User: Tryptophan is the signature residue of this site on a bacterial SRPBCC family protein, appearing in strand, loop and helix alike.

The target is: MKSSHSQKAIYFLQWKITWIIFAGGRSVILNFSLRIVAAKGRLFCKFSLYKTYRVVSSAPVDVLWQKLINVADVSWHPLIAKADVPLGLIAKPGLIYQAVTRLTPIPIRVFVENVRPGELLSLRVLAIPGMEQKMTYQVESTLCGTYISYSVTLRGWLSPFIWWLSRPYLAKVAAQLAHAAEELTA

The starting 63-residue minibinder is: DREEFRRFLSNNTPADRLENRQDAIAMAFFFVQLAIEVAERYGPEAGRFVLRIGREAVRETLQ

The two are predicted to dock like this:
């Protein structure tokens, strides 16, 4: 019964046409996706989202860095509601701690993967079924202020749902960090 | 204050609108990819459900 699989491809084409109209009819990505995904069928497993958010802050790099590595203080963070760590605990490579996001009361385990003092902090969320998640913060002093980069990598079948739910918060992480650091230096 | 925090999260600048549009396109792409794999494993009705969810996600991102 191969006709049901051919009908499936036509069915998804009809839905993609509806999406083009819904999204304003400007999706070159939709046309690309219809042909490649229908032909391959396995892109989901290899596919990942990588998104970077950048801001420039008037706060010194040292202030931003101290804010970042203080994992117990999440008051500035738009997505993290609380972290189950002792006050004053500093992010060190290998540290694992629990955090709760604003999206669910279910705690997540955060692993501090890499720390380059005053430059880079990378974190990973452990043991989430259906997805891998990495967050990287970079700070760099420049002539125009301190450059902040916040990068998120999501991989796995849950990634579209998680990004949908978390995107409004993730888009504000770098700006909120800058804002919190600027309040300390004002 | 939660009200001020929600207001801070609001995106109304031209740059914010461009970012939202770019994210909506990426989101549509990801949900379509997922829907095709779901349809292959669990049938076209399940894939249609994923597409319906993805359409709502795109709509919310653009608003």
């Amino acid at each position: 019964m191969k006709s049901s699989h051919s009908q499936k491809a036509i069915y998804f084409l009809q839905w993609k046409i509806t999406w083009i109209i819904f999204a304003g009819g400007r999706s070159v990505i939709l046309n690309f996706s219809l042909r490649i995904v229908a032909a391959k069928g396995r892109l989901f497993c290899k596919f990942s989202l990588y998104k970077t958010y950048r801001v420039v802050s008037s706060a010194p790099v040292d202030v931003l860095w101290q804010k970042l590595i203080n994992v117990a203080d999440v008051s500035w963070h738009p997505l993290i509601a609380k972290a189950d760590v002792p006050l004053g605990l500093i992010a060190k490579p290998g540290l694992i701690y629990q955090a709760v996001t604003r999206l669910t009361p279910i705690p997540i385990r955060v692993f501090v993967e890499n720390v380059r003092p005053g430059e880079l902090l990378s974190l990973r969320v452990l043991a989430i079924p259906g997805m891998e998640q990495k967050m990287t913060y970079q700070v760099e002093s420049t002539l125009c202020g301190t450059y902040i980069s916040y990068s998120v990598t999501l991989r796995g079948w849950l990634s579209p749902f998680i990004w949908w739910l978390s995107r409004p918060y993730l888009a504000k992480v770098a700006a909120q960090l800058a804002h919190a650091a600027e309040e300390l230096t004002a | 204050d939660r009200e001020e925090f929600r207001r801070f999260l609001s995106n109304n600048t031209p740059a914010d609108r461009l970012e939202n549009r770019q994210d909506a396109i990426a989101m549509a792409f990801f949900f379509v990819q997922l829907a095709i794999e779901v349809a292959e494993r669990y049938g076209p009705e399940a894939g249609r459900f994923v597409l319906r969810i993805g359409r709502e996600a795109v709509r919310e991102t653009l608003q």

How are changes to the binder judged?

Model: Each mutant is compared with the parent sequence, meaning the best design so far. All structures and binding effects are computed by a model, not measured.

User: Is I25W expected to raise or reduce affinity?

Model: It is expected to reduce it. The change puts a bulky indole in place of a branched side chain in helix 2. Neither the starting binder nor the mutant has a reliable pose, so no contact explains the loss.

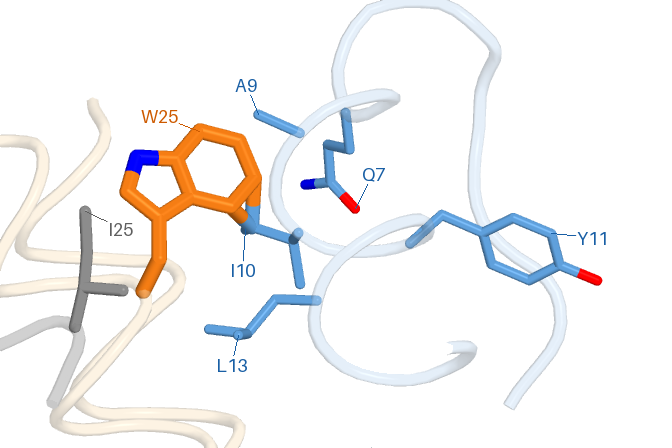
I25W, with the old side chain gray, the new one orange, and target Q7, A9, I10, Y11 and L13 blue. These views use one predicted model apiece and draw its polar contacts as dashes; the text goes by what most predictions agree on, which may be fewer bonds.

User: Rate Q33A+E40Q: helps, hurts, or neutral?

Model: It hurts predicted binding. Helix 2 loses an amide at 33 and a negative charge at 40. Both poses are uncertain, and the two effects cannot be separated.

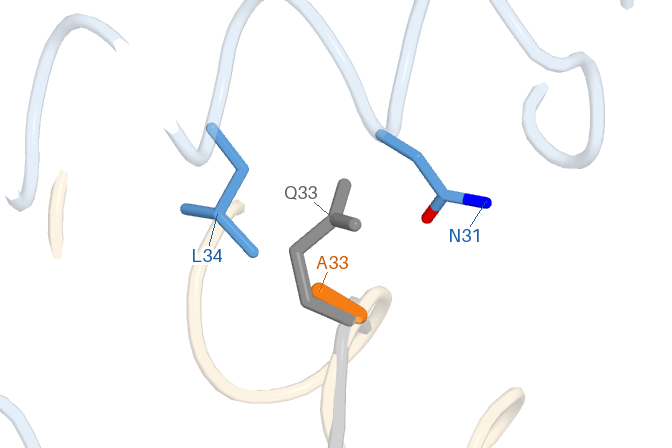
Q33A, shown with target N31 and L34.

User: Compared with the parent sequence, does F5V improve binding?

Model: No, predicted binding declines. Valine is smaller than phenylalanine and less suited to a helix, so it may weaken helix 1, though neither version docks clearly enough to tell.

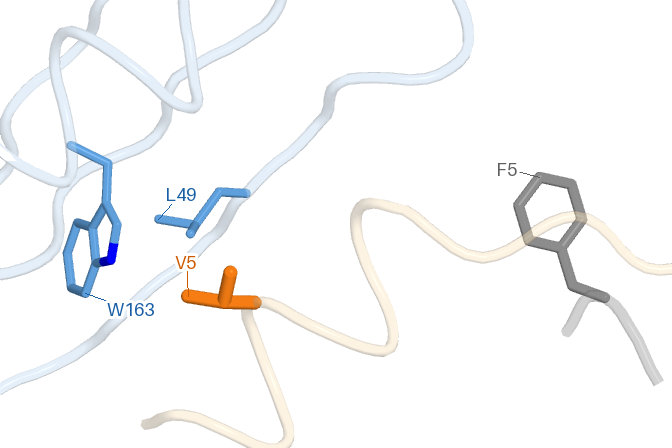
F5V, shown with target L49 and W163.

User: Claim: N20Y is a better binder than the parent sequence. Agree or disagree?

Model: Disagree; it is predicted to bind worse. A small amide in helix 2 becomes a large aromatic group, and the binder still finds no definite position on the target.

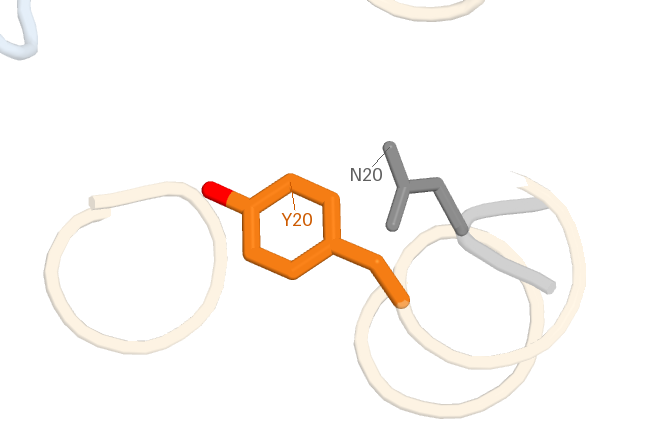
N20Y, with no target residue near enough to draw.

User: Does A57I bind more tightly or more loosely than the parent sequence?

Model: More loosely, in the model. Isoleucine adds branched bulk to helix 3 where there is only a methyl group. Crowding is possible, but there are no trustworthy contacts to confirm it.

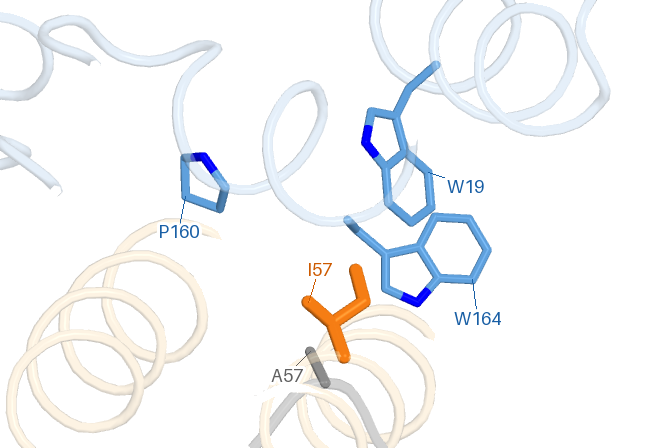
A57I, shown with target W19, P160 and W164.

User: In the model, does R21E tighten or loosen the complex?

Model: It loosens the modelled complex. This reverses a charge in helix 2, but with both placements unresolved, the cause is unclear.

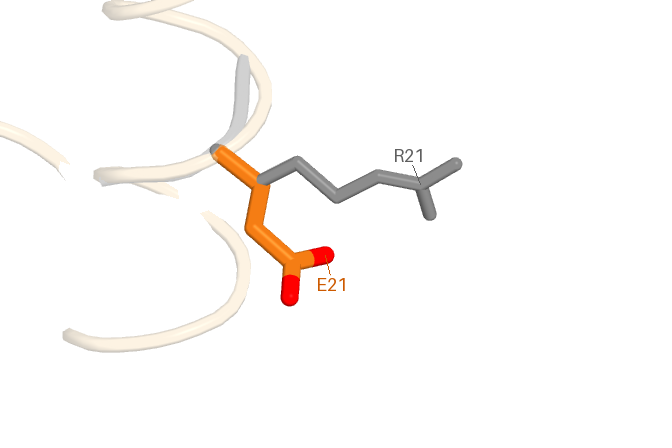
R21E, with no target residue within drawing range.

User: Is F30V+R55V expected to enhance or reduce affinity?

Model: It is expected to reduce it. Helix 2 gives up an aromatic ring and helix 3 a positive charge. Two β-branched valines might destabilize the helices, but neither design has a dependable pose, and neither change is tested alone.

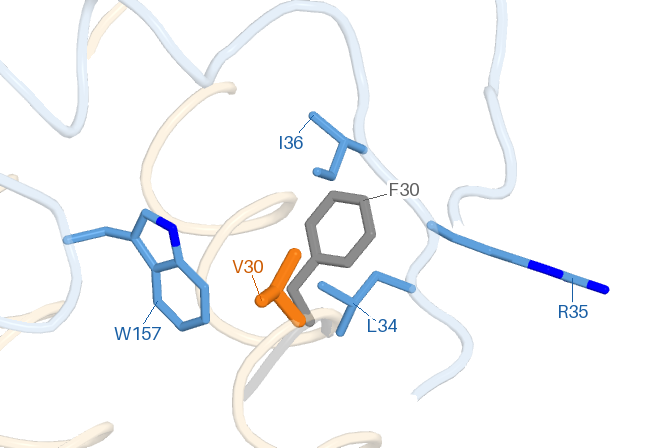
F30V, shown with target L34, R35, I36 and W157.

User: How does A57M rate: helpful, harmful, or neutral?

Model: Harmful, by prediction, with the docking still uncertain. Methionine is flexible and comfortable in a helix, so its loss alongside isoleucine's suggests that size matters here more than branching.

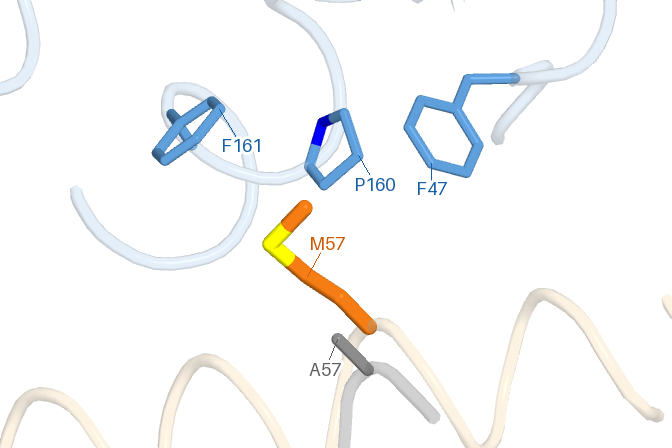
A57M, shown with target F47, P160 and F161.

User: Does R48E improve binding over the parent sequence?

Model: No, computed binding declines. A positive side chain in helix 3 turns negative, and no credible target partner can be assigned to either.

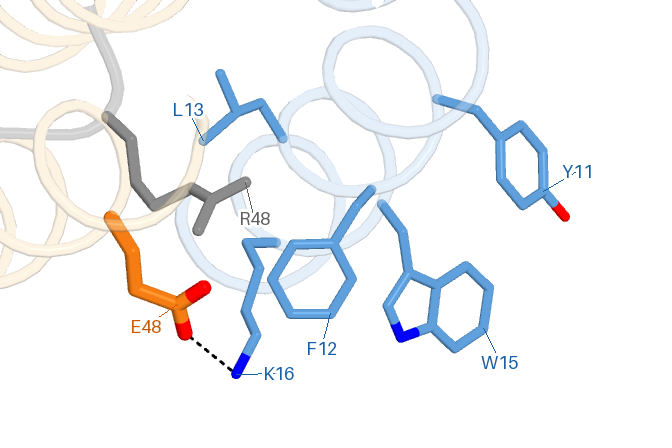
R48E, shown with target Y11, F12, L13, W15 and K16.

User: Claim: V58I binds better than the parent sequence. Agree or disagree?

Model: Disagree; it is modelled to bind worse. Helix 3 gains just one methylene group, and the unsettled poses offer no explanation. The starting design remains the parent sequence.

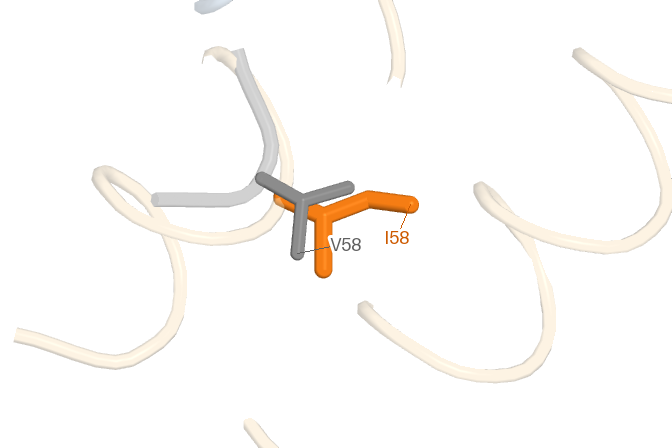
V58I, with no target residue close enough to show.

User: Does D16E hold the target more tightly or more loosely?

Model: More tightly, the model predicts. With D16 in helix 2, the binder has no reliable placement. With E16 it has one, including a salt bridge to target K172. Glutamate keeps the negative charge and reaches one methylene farther, which plausibly lets it meet the lysine. D16E is carried forward in the parent sequence.

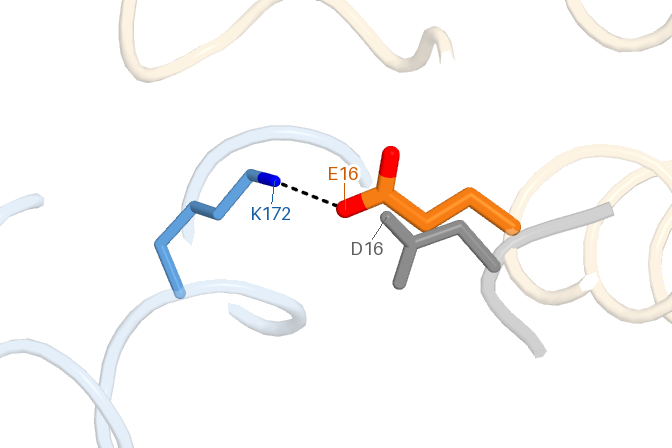
D16E, shown with target K172.

User: Does L62Y tighten or loosen the modelled complex?

Model: It loosens it greatly in the prediction. Binder L62, near the end of helix 3, has no consistent contact with the target, yet with tyrosine the defined pose disappears. Interface contacts do not explain this; the larger ring may disturb the binder's own packing.

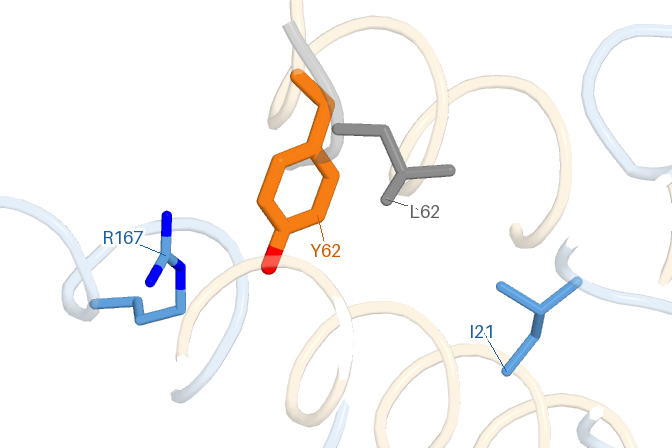
L62Y, shown with target I21 and R167.

User: Should D23K be expected to enhance affinity or reduce it?

Model: It is expected to reduce it sharply. Binder D23, in helix 2, forms salt bridges with target K51 and R167 and rests against target W163 and R167. The mutant has no clear pose. Lysine would put a positive charge between two others, probably turning attraction into repulsion.

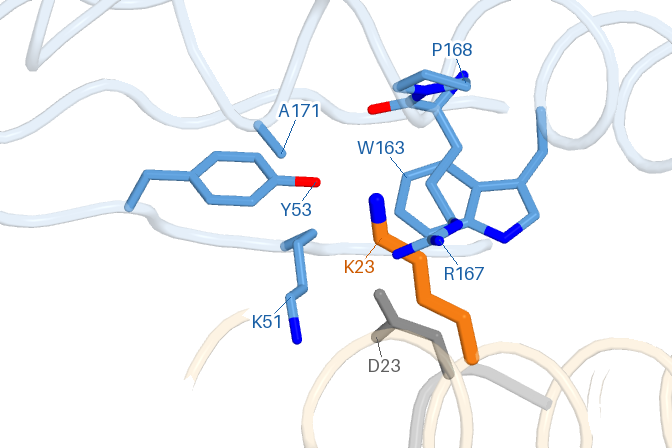
D23K, shown with target K51, Y53, W163 and R167.

User: Rate F29P: helps, hurts, or neutral?

Model: It hurts predicted binding badly. Binder F29 makes no persistent target contact in the parent sequence, but the mutant no longer docks convincingly. Proline lacks the backbone NH needed for helical hydrogen bonding, so distortion of helix 2 is a likely cause.

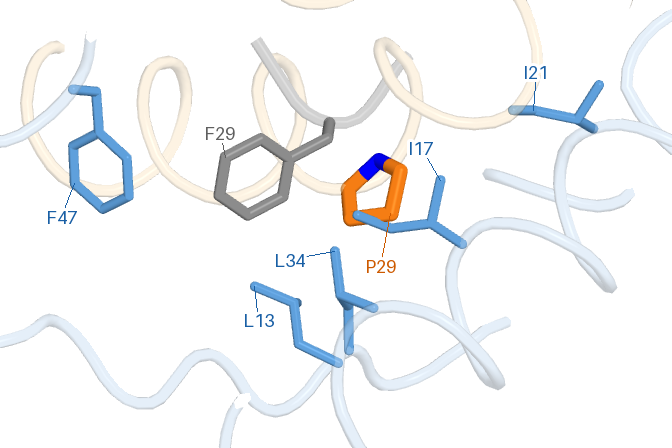
F29P, shown with target L13, I17, I21, L34 and F47.

User: Against the parent sequence, does A57K improve binding?

Model: No, predicted binding falls steeply. Binder A57 in helix 3 sits against target W164, and with lysine the placement becomes uncertain. Isoleucine, methionine and lysine all lose to alanine, which suggests there is room for only a small side chain.

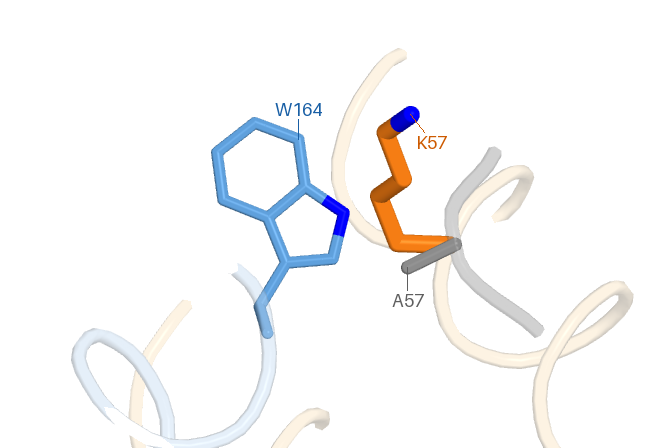
A57K, shown with target W164.

User: Claim: F30G+E40Q is a better binder than the parent sequence. Agree or disagree?

Model: Agree, it is predicted to bind far better, and both helix 2 changes are kept. Binder F30 lies against target F47, L49 and P160, whereas G30 only grazes F47 and P160. Binder E40 has no lasting target contact, whereas Q40 leans on target L43 and hydrogen-bonds to its backbone.

The pose also shifts. Binder E19 and Q22 gain contact with target I21, and E19 gains a hydrogen bond to target Y53. Binder L34 and I53 lose contact with target F161.

Removing the ring may let the helix settle differently, while glutamine can donate a hydrogen bond that glutamate cannot. Neither change can take the credit alone. E40Q also appears in the losing Q33A+E40Q, and position 30 also shrinks in the losing F30V+R55V, so context may matter.

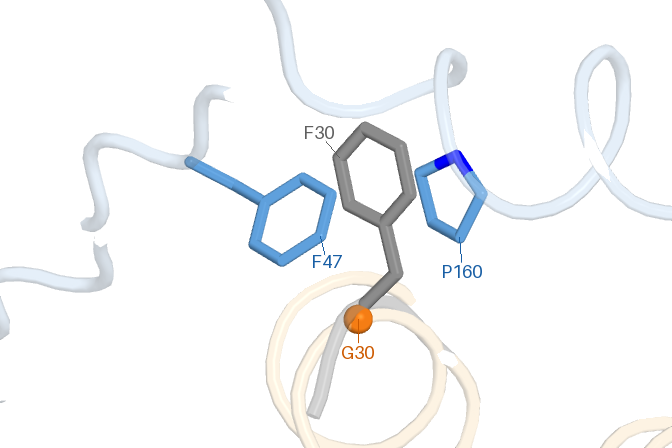
F30G, shown with target F47 and P160.

User: Which design is best overall?

Model: D16E+F30G+E40Q, which has a confidently modelled interface and is predicted to bind far better than the start.

Its sequence is: DREEFRRFLSNNTPAERLENRQDAIAMAFGFVQLAIEVAQRYGPEAGRFVLRIGREAVRETLQ

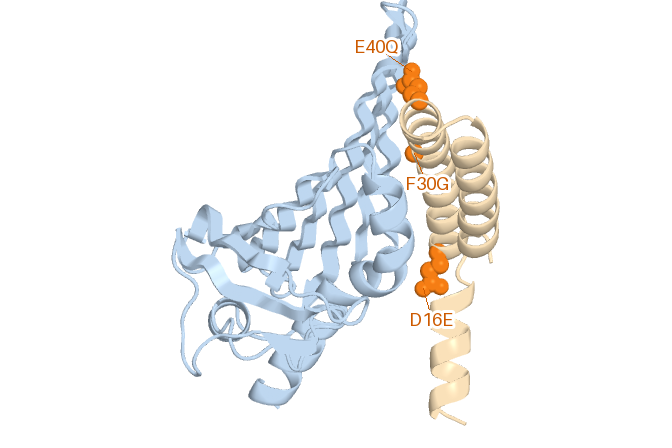
The final complex, with the target pale blue, the binder pale orange, and side chains that differ from the start as orange spheres.

User: What does this target want from a binder?

Model: The predictions favor a helix that lays nonpolar side chains across the target's aromatic surface. In the final model, helix 2 does most of this. Binder I25 meets target W19, A26 and M27 meet target W163, F31 meets target P160, F161 and W164, and binder L34 meets target W157, L158 and P160. Binder F29 now reaches target W15, F32 and L34. From helix 3, binder I53, A57 and E60 gather at target W164.

Polar residues flank this patch. At one end, the predictions favor acids: binder D23 pairs with target K51 and R167, and binder E19 with K51. Glutamate is preferred to aspartate at binder position 16, although its salt bridge is not among the final contacts. At the other end, binder Q33, E37 and Q40 hydrogen-bond to the target backbone at W157, C45 and L43, respectively. Many of these roles rest on the modelled structure alone.

The predictions favor binder G30 together with Q40, and a small alanine at 57. They disfavor a positive charge at 23, proline within helix 2, bulk at 57 and tyrosine at 62.